# Designing a minibinder for ribosomal protein uL23

The target is large ribosomal subunit protein uL23: MKDYRDIILRPVITEKSMKLMADDNKVTFKVAPTANKIEVRNAVEKLFNVKVTNVNILNTADKKKRVGRHTGVVRGFKKAVVTLAEGSSINLFGEE

The starting binder is: QNAEKEIEEAVKIHEKELEKLEKKGEKSEKMIKALRIYFRIYLKIILEKMIKELEKKKKKKKNQ

The two are predicted to dock like this:
């Protein structure tokens, strides 16, 4: 049974995702592998008290990576790019 | 605990990305603001997971 707090795993913080937020009011998250658009939308709205207009879901591929003398696998993850409604923004721990 | 490691990771990511922005020039005030918002988002997610874990612990103690 999934709790909405289990849908959103962590933000994806990169130069690209920061540009998307700054320019397009889009927030990028790593989400549970079983999450769908409806679950992600609901979780973001509840966690951050915002209105979501769109969710795009992407799956990243697994990649092989050498760690020392061993070969490991960097598992892919499900990424969601969430578009916030105009005039809606995430305001946490900010000026009350 | 697991929350402490997540907070350390969030701080590490924040410091690393801030350093990258400073190297590229600090003309992008919007990028620095975005990074700050993302850090707060990360902390909020960690906090909510901690609250959920505390709720689980209380439930387990009651059922013993």
């Amino acid at each position: 049974m999934k709790d909405y707090r289990d849908i959103i795993l962590r933000p994806v913080i990169t130069e690209k995702s920061m540009k998307l937020m700054a320019d397009d009011n889009k927030v990028t998250f790593k989400v549970a592998p079983t999450a769908n658009k409806i679950e992600v939308r609901n979780a973001v709205e509840k966690l951050f008290n915002v209105k979501v207009t769109n969710v795009n879901i992407l799956n990243t591929a697994d990649k092989k990576k050498r760690v020392g003398r061993h070969t490991g696998v960097v598992r892919g993850f499900k990424k969601a790019v969430v578009t916030l409604a105009e005039g809606s923004s995430i305001n946490l721990f900010g000026e009350e | 605990q697991n929350a402490e490691k997540e907070i350390e990771e969030a701080v590490k990511i924040h410091e690393k990305e801030l350093e990258k922005l400073e190297k590229k020039g600090e003309k992008s005030e919007k990028m620095i603001k975005a990074l700050r918002i993302y850090f707060r988002i990360y902390l909020k997610i960690i906090l909510e997971k901690m609250i959920k874990e505390l709720e689980k612990k209380k439930k387990k103690k009651k059922n013993q």

Nothing here is measured at the bench: all structures and effects on binding are computed predictions.

## Along the binder's second helix

What does R40M do in the middle of the binder's helix 2? The predicted effect is neutral. Arginine lies against target L92 and F93 and donates a hydrogen bond to the backbone of L92. Methionine gives up that bond but keeps both neighbours, which suggests that nonpolar contact is enough here. The starting design remains the parent sequence, on which the next round builds.

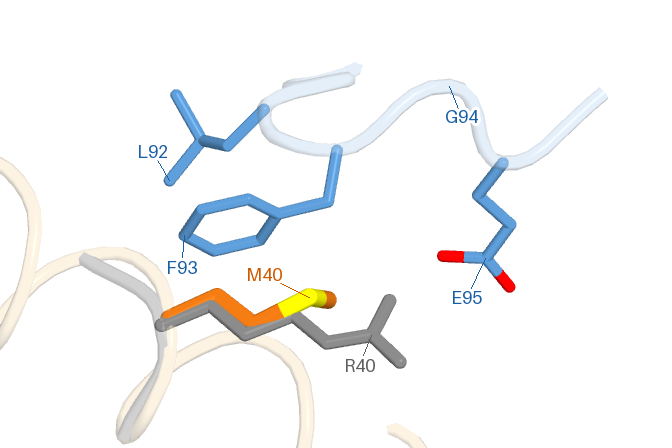
Binder R40M, with the old side chain in gray, the new one in orange, and target L92, F93, G94 and E95 in blue. These views use one predicted model apiece and draw its polar contacts as dashes; the description keeps to bonds found in a majority of the models.

How does the complex respond to K30M/I41E, both in helix 2? The pair is predicted to be severely damaging and is dropped. Binder K30 only grazes target A22, whereas I41 sits among target P11, F29, F48 and I90. The variant cannot be placed reliably on the target, so its contacts are unknown. Burying a charged glutamate in that hydrophobic pocket is the likely cause, although the two replacements are not tested separately.

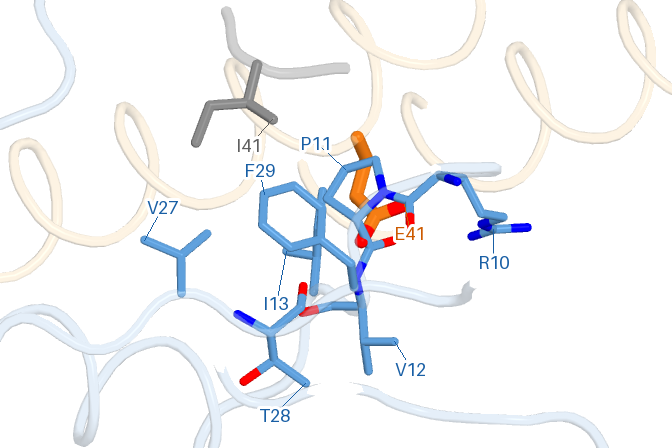
Binder I41E, overlaid on the parent's pose, with target R10, P11, V12, I13, V27, T28 and F29.

What about an aromatic ring one turn further along, with K44F? It is predicted to be tolerated without gain, so the parent sequence stands. Lysine already rests against target F48 and L92. Phenylalanine adds target L47 and F93, while binder I45 loses touch with target I8. A wider footprint for one residue need not improve the whole interface.

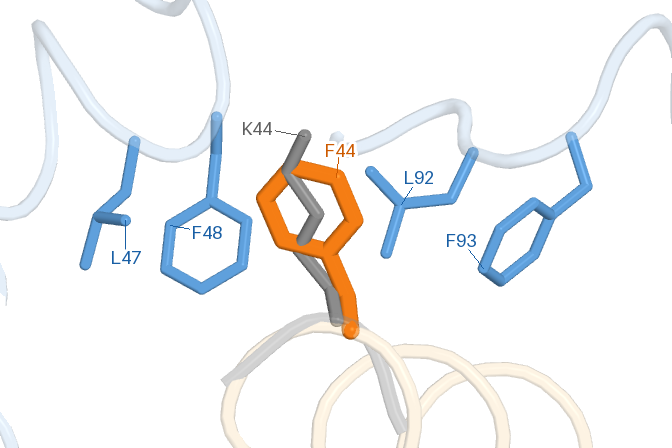
Binder K44F with target L47, F48, L92 and F93.

What happens when E48I/K52Q removes two charges from helix 2? Predicted stability hardly moves, and neither replacement is kept. Isoleucine touches target R5 and L47 just as glutamate does. Glutamine stays against target R5, loses D3 and trades the salt bridge to D6 for a hydrogen bond. Nearby, binder K49 shifts its hydrogen bonding from the backbone of target L9 to that of R5 and I8.

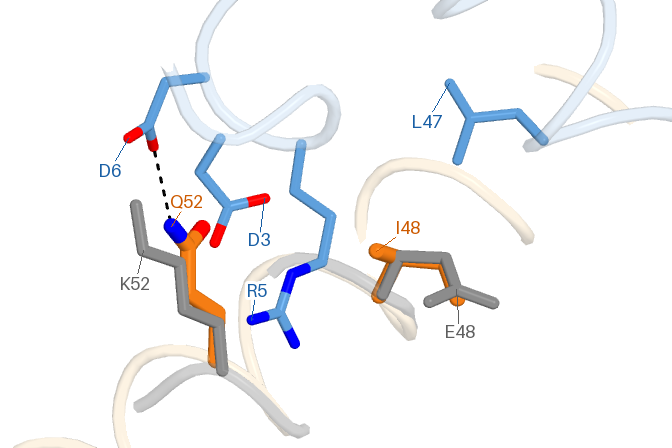
Binder E48I/K52Q with target D3, R5, D6 and L47.

## Around the rim of the interface

Does shortening an acid in helix 1, with E9D, make a difference? No appreciable effect is predicted, and glutamate stays. It only brushes target R10, and the shorter aspartate has no lasting contact with the target. There seems to be little here to lose.

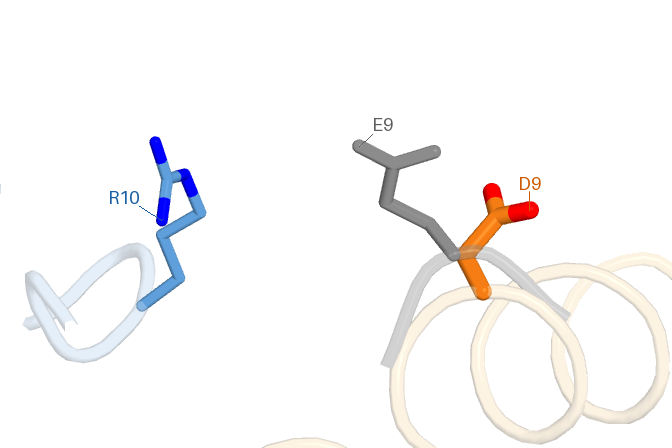
Binder E9D with target R10.

And if K52T puts a short polar residue late in helix 2? The replacement is predicted to be tolerated, but offers no reason to change the parent sequence. Threonine gives up lysine's contacts with target D3 and D6, including the salt bridge, and hydrogen-bonds to target R5 while still resting against it. Binder E9 also gains a salt bridge to target R10, so gains and losses may balance.

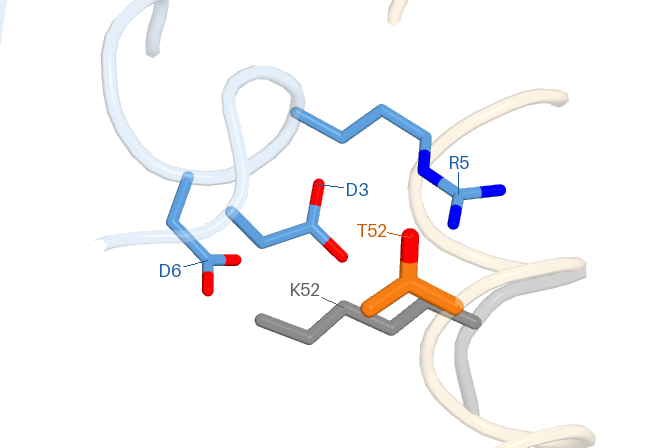
Binder K52T with target D3, R5 and D6.

How does K44R fare, keeping the charge but changing its shape? This round is predicted to be neutral, and lysine is retained. Arginine stays against target F48, leaves L92 and donates a hydrogen bond to the backbone of L47. Lysine, phenylalanine and arginine all reach target F48, which may be the main requirement at this position.

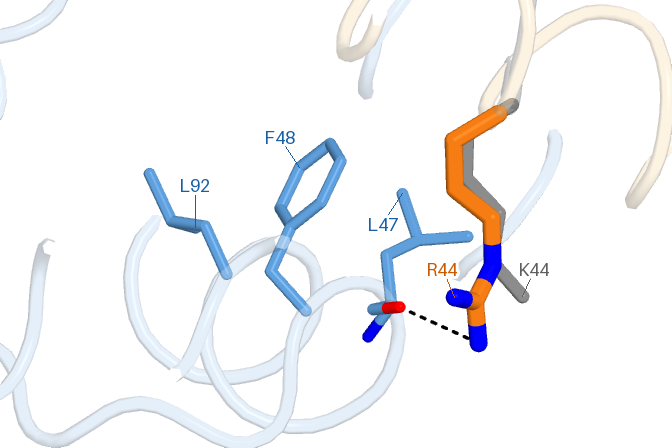
Binder K44R with target L47, F48 and L92.

What comes of A34Y, a big increase in size early in helix 2? The extra bulk is predicted to be tolerated, without benefit, and is not carried forward. Alanine touches target M18 and M21, and tyrosine extends that contact to A22. The site appears to have room for a ring without needing one.

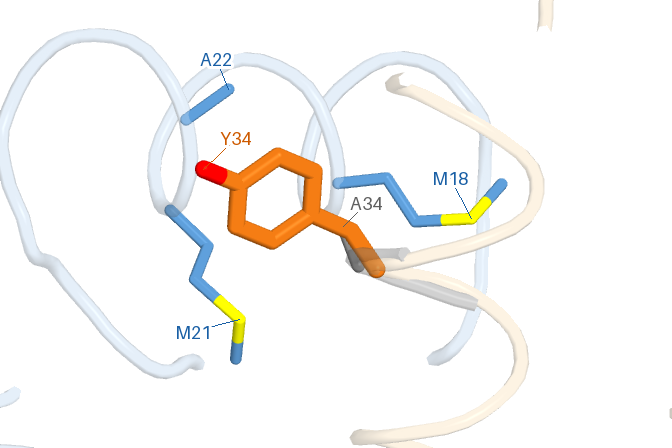
Binder A34Y with target M18, M21 and A22.

Does K24R, near the end of helix 1, change anything? The complex is predicted to be about as stable as before. Both side chains form a salt bridge with target E15, so either source of positive charge seems to serve. The parent sequence keeps its lysine.

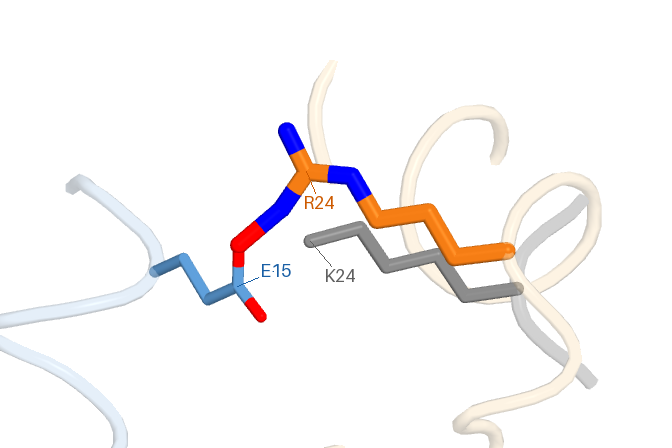
Binder K24R with target E15.

What follows from K49Q/K56R, toward the far end of helix 2? The predicted effect is positive, and this variant becomes the parent sequence. Binder K49 hydrogen-bonds to the backbone of target L9, whereas glutamine bonds to the backbone of R5. Position 56 has no steady partner before or after. A neutral amide may be cheaper than a charge to withdraw from water, but the gain cannot be assigned to either replacement alone.

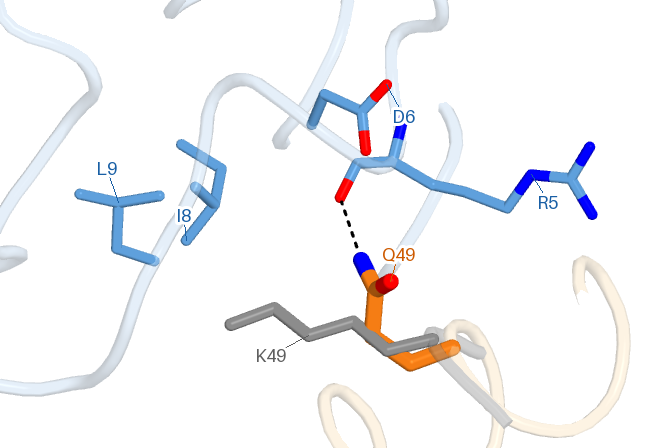
Binder K49Q with target R5, D6, I8 and L9.

## The central face and the helix behind it

What does K5A/Y42W do, trimming a side chain in helix 1 and enlarging a ring in helix 2? Predicted binding is essentially unchanged, so both are set aside. Binder position 5 makes no sustained contact in either form. Tryptophan keeps tyrosine's contacts with target R10 and P11 and reaches target I13, while binder E9 gains a salt bridge to R10. These additions bring no evident advantage.

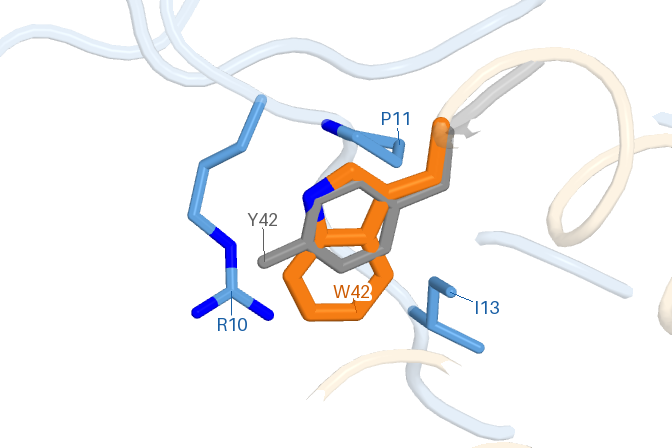
Binder Y42W with target R10, P11 and I13.

How about I37W/E48Q, both on the binding face of helix 2? Together they are predicted to be tolerated, leaving the parent sequence as it is. Tryptophan meets target M21, as isoleucine does, and glutamine preserves the contacts with target R5 and L47. Binder K30 also settles against target A22. As with the earlier isoleucine at binder position 48, the negative charge appears dispensable.

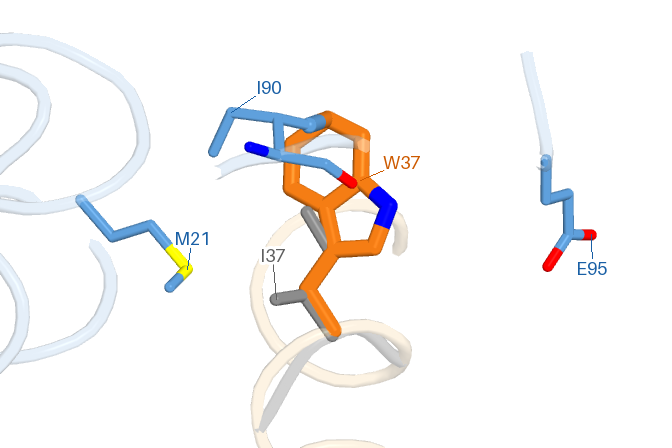
Binder I37W with target M21, I90 and E95.

What should we expect from A3F, at the very start of helix 1? It is predicted to stabilize the complex and joins the parent sequence. Neither alanine nor phenylalanine holds a contact with the target, although a hydrogen bond appears elsewhere, between binder Y42 and target R10. The ring might influence how the binder's helices sit together, but the contacts do not establish a cause.

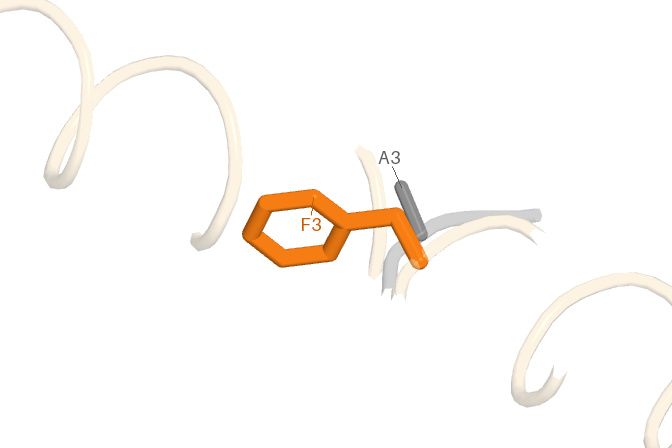
Binder A3F, with no target residue near enough to be drawn.

Where does R40H/L43M, in the middle of helix 2, lead? Its predicted effect is negligible, and it is not adopted. In the current parent sequence, R40 touches target L92 and F93 and forms a salt bridge with E95. Histidine keeps only the hydrophobic neighbours. Methionine loses leucine's faint contact with target F93, and the hydrogen bond from binder Y42 to target R10 disappears. Neither polar link looks essential.

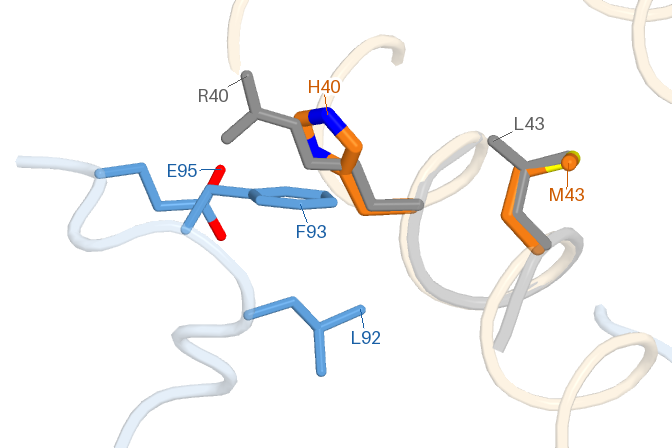
Binder R40H/L43M with target L92, F93 and E95.

## Facing the target's N-terminal region

Does side-chain length matter in E48D, further along helix 2? The shorter acid is predicted to be tolerated, with no gain, so glutamate remains. Aspartate still lies against target R5 and L47. Every residue tried at binder position 48 keeps these neighbours, suggesting a site that is permissive about both length and charge.

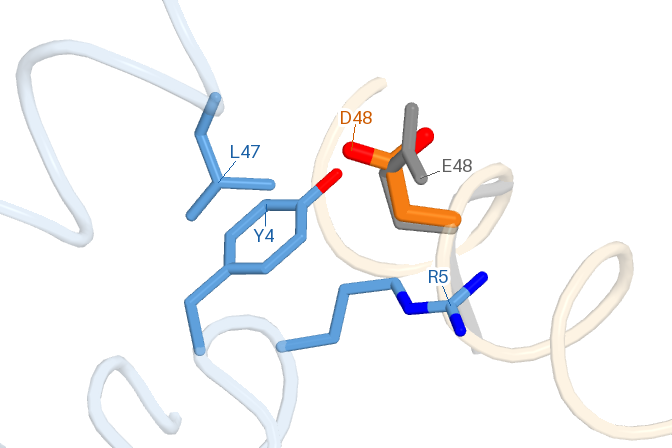
Binder E48D with target Y4, R5 and L47.

What is the result of V11I/K52L, one replacement in each helix? The pair is predicted to be advantageous and enters the parent sequence. Binder position 11 has no regular target contact either way. Leucine lies against target D3 and R5, giving up lysine's salt bridge to D6, which binder R56 now supplies. Binder Q49 loses its bond to the backbone of target R5. Nonpolar contact at 52 with a charge one turn later may suit this patch, though a contribution from V11I cannot be excluded.

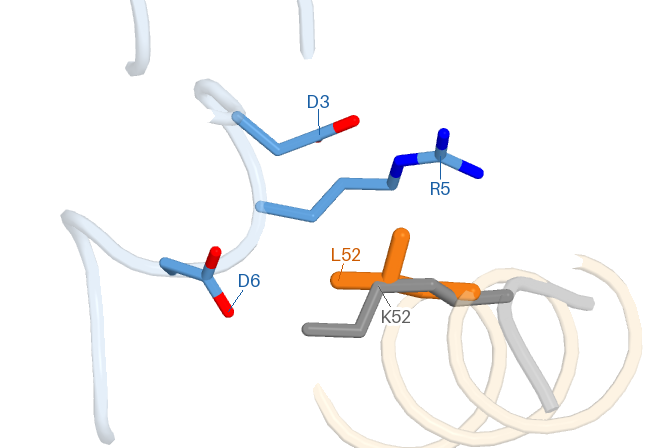
Binder K52L with target D3, R5 and D6.

## The binder's loop and the surface around target I13

What happens in the loop between the helices with K27A? The predicted effect is negative, and lysine stays. Neither residue engages the target steadily, yet contacts shift elsewhere. Binder I13 loses target I13, and binder K24 and M31 both lose target E15. Meanwhile binder I7 and I11 meet target F93, and binder R40 bonds to its backbone. The loop may help set the binder's orientation, with the new contacts failing to repay those lost.

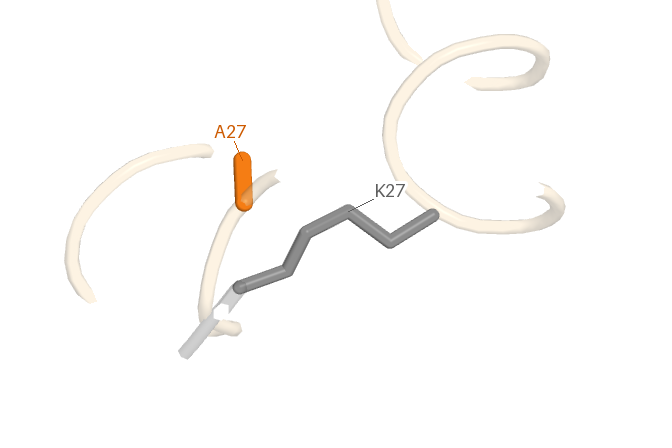
Binder K27A, with no target residue close enough to appear.

How does Y42W behave on its own, in helix 2 of the present parent sequence? It is predicted neither to stabilize nor to destabilize the complex appreciably, and tyrosine is kept. The larger ring again adds target I13 to the contacts with R10 and P11. Either aromatic residue seems to cover this surface adequately.

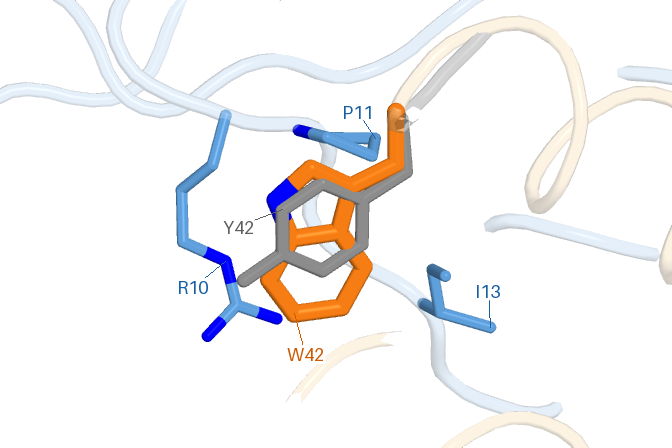
Binder Y42W alongside target R10, P11 and I13.

What about E17K/L35Y, reversing a charge in helix 1 and adding a ring in helix 2? This round is predicted to destabilize the complex greatly and is discarded. Binder E17 skims target I13, T14, E15 and M18, while lysine skims only I13. Tyrosine keeps leucine's contact with target M18 and adds target I13, which binder I13 no longer touches. Further along, binder I46 meets target R10, and binder Q49 hydrogen-bonds to R10 and the backbone of L9. Crowding by the ring or the charge reversal could be shifting the binder, but the round cannot distinguish them.

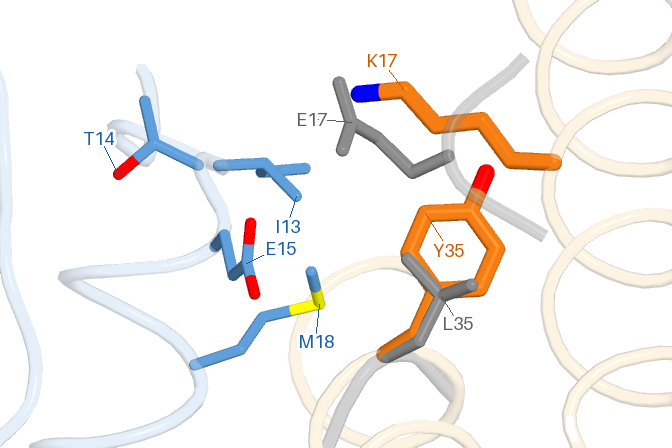
Binder E17K/L35Y with target I13, T14, E15 and M18.

## The interface as a whole

The best design carries A3F/V11I/K49Q/K52L/K56R. Relative to the start, the predicted effect is strongly positive, and the interface is modelled with confidence.

Its sequence is: QNFEKEIEEAIKIHEKELEKLEKKGEKSEKMIKALRIYFRIYLKIILEQMILELERKKKKKKNQ

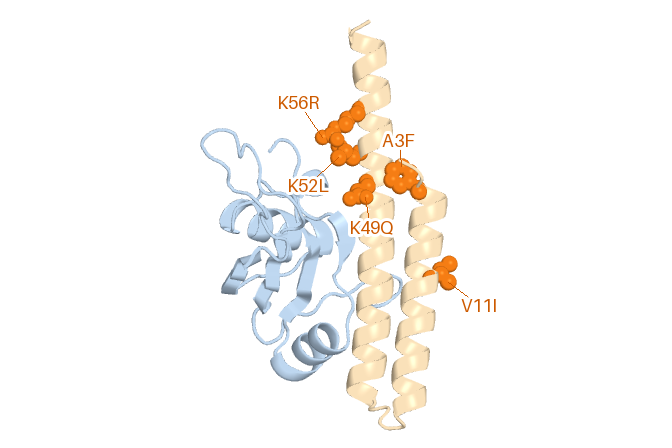
The final complex, with the target in pale blue, the binder in pale orange and the side chains that differ from the start as orange spheres.

So what does uL23 want from a binder? The predictions favor a helix with a hydrophobic central face. Binder I41 and I45 cover the patch around target F29 and F48, while binder Y38 lies among target P11, I13, M18, M21 and V27 and hydrogen-bonds to the backbone of T28. Binder M31, A34, L35 and I37 cover target M18 and M21. The case for M31, Y38 and I45 rests on modelled contacts alone, since none is ever replaced.

Around that core, the predictions accept either tyrosine or tryptophan at binder position 42 and varied side chains at 40, 44 and 48, with little reward for extra bulk. At the edges, the favored design matches charges: binder K24 with target E15, E55 with target R5, and R56 with target D6. It also has glutamine at 49 and leucine at 52, each gained as part of a pair, and phenylalanine at 3, whose benefit appears indirect.

The predictions argue against alanine at loop position 27 and, more strongly, against K30M/I41E and E17K/L35Y. The likely lessons are to keep charge out of the hydrophobic pocket and to preserve the way the binder sits against target I13 and E15.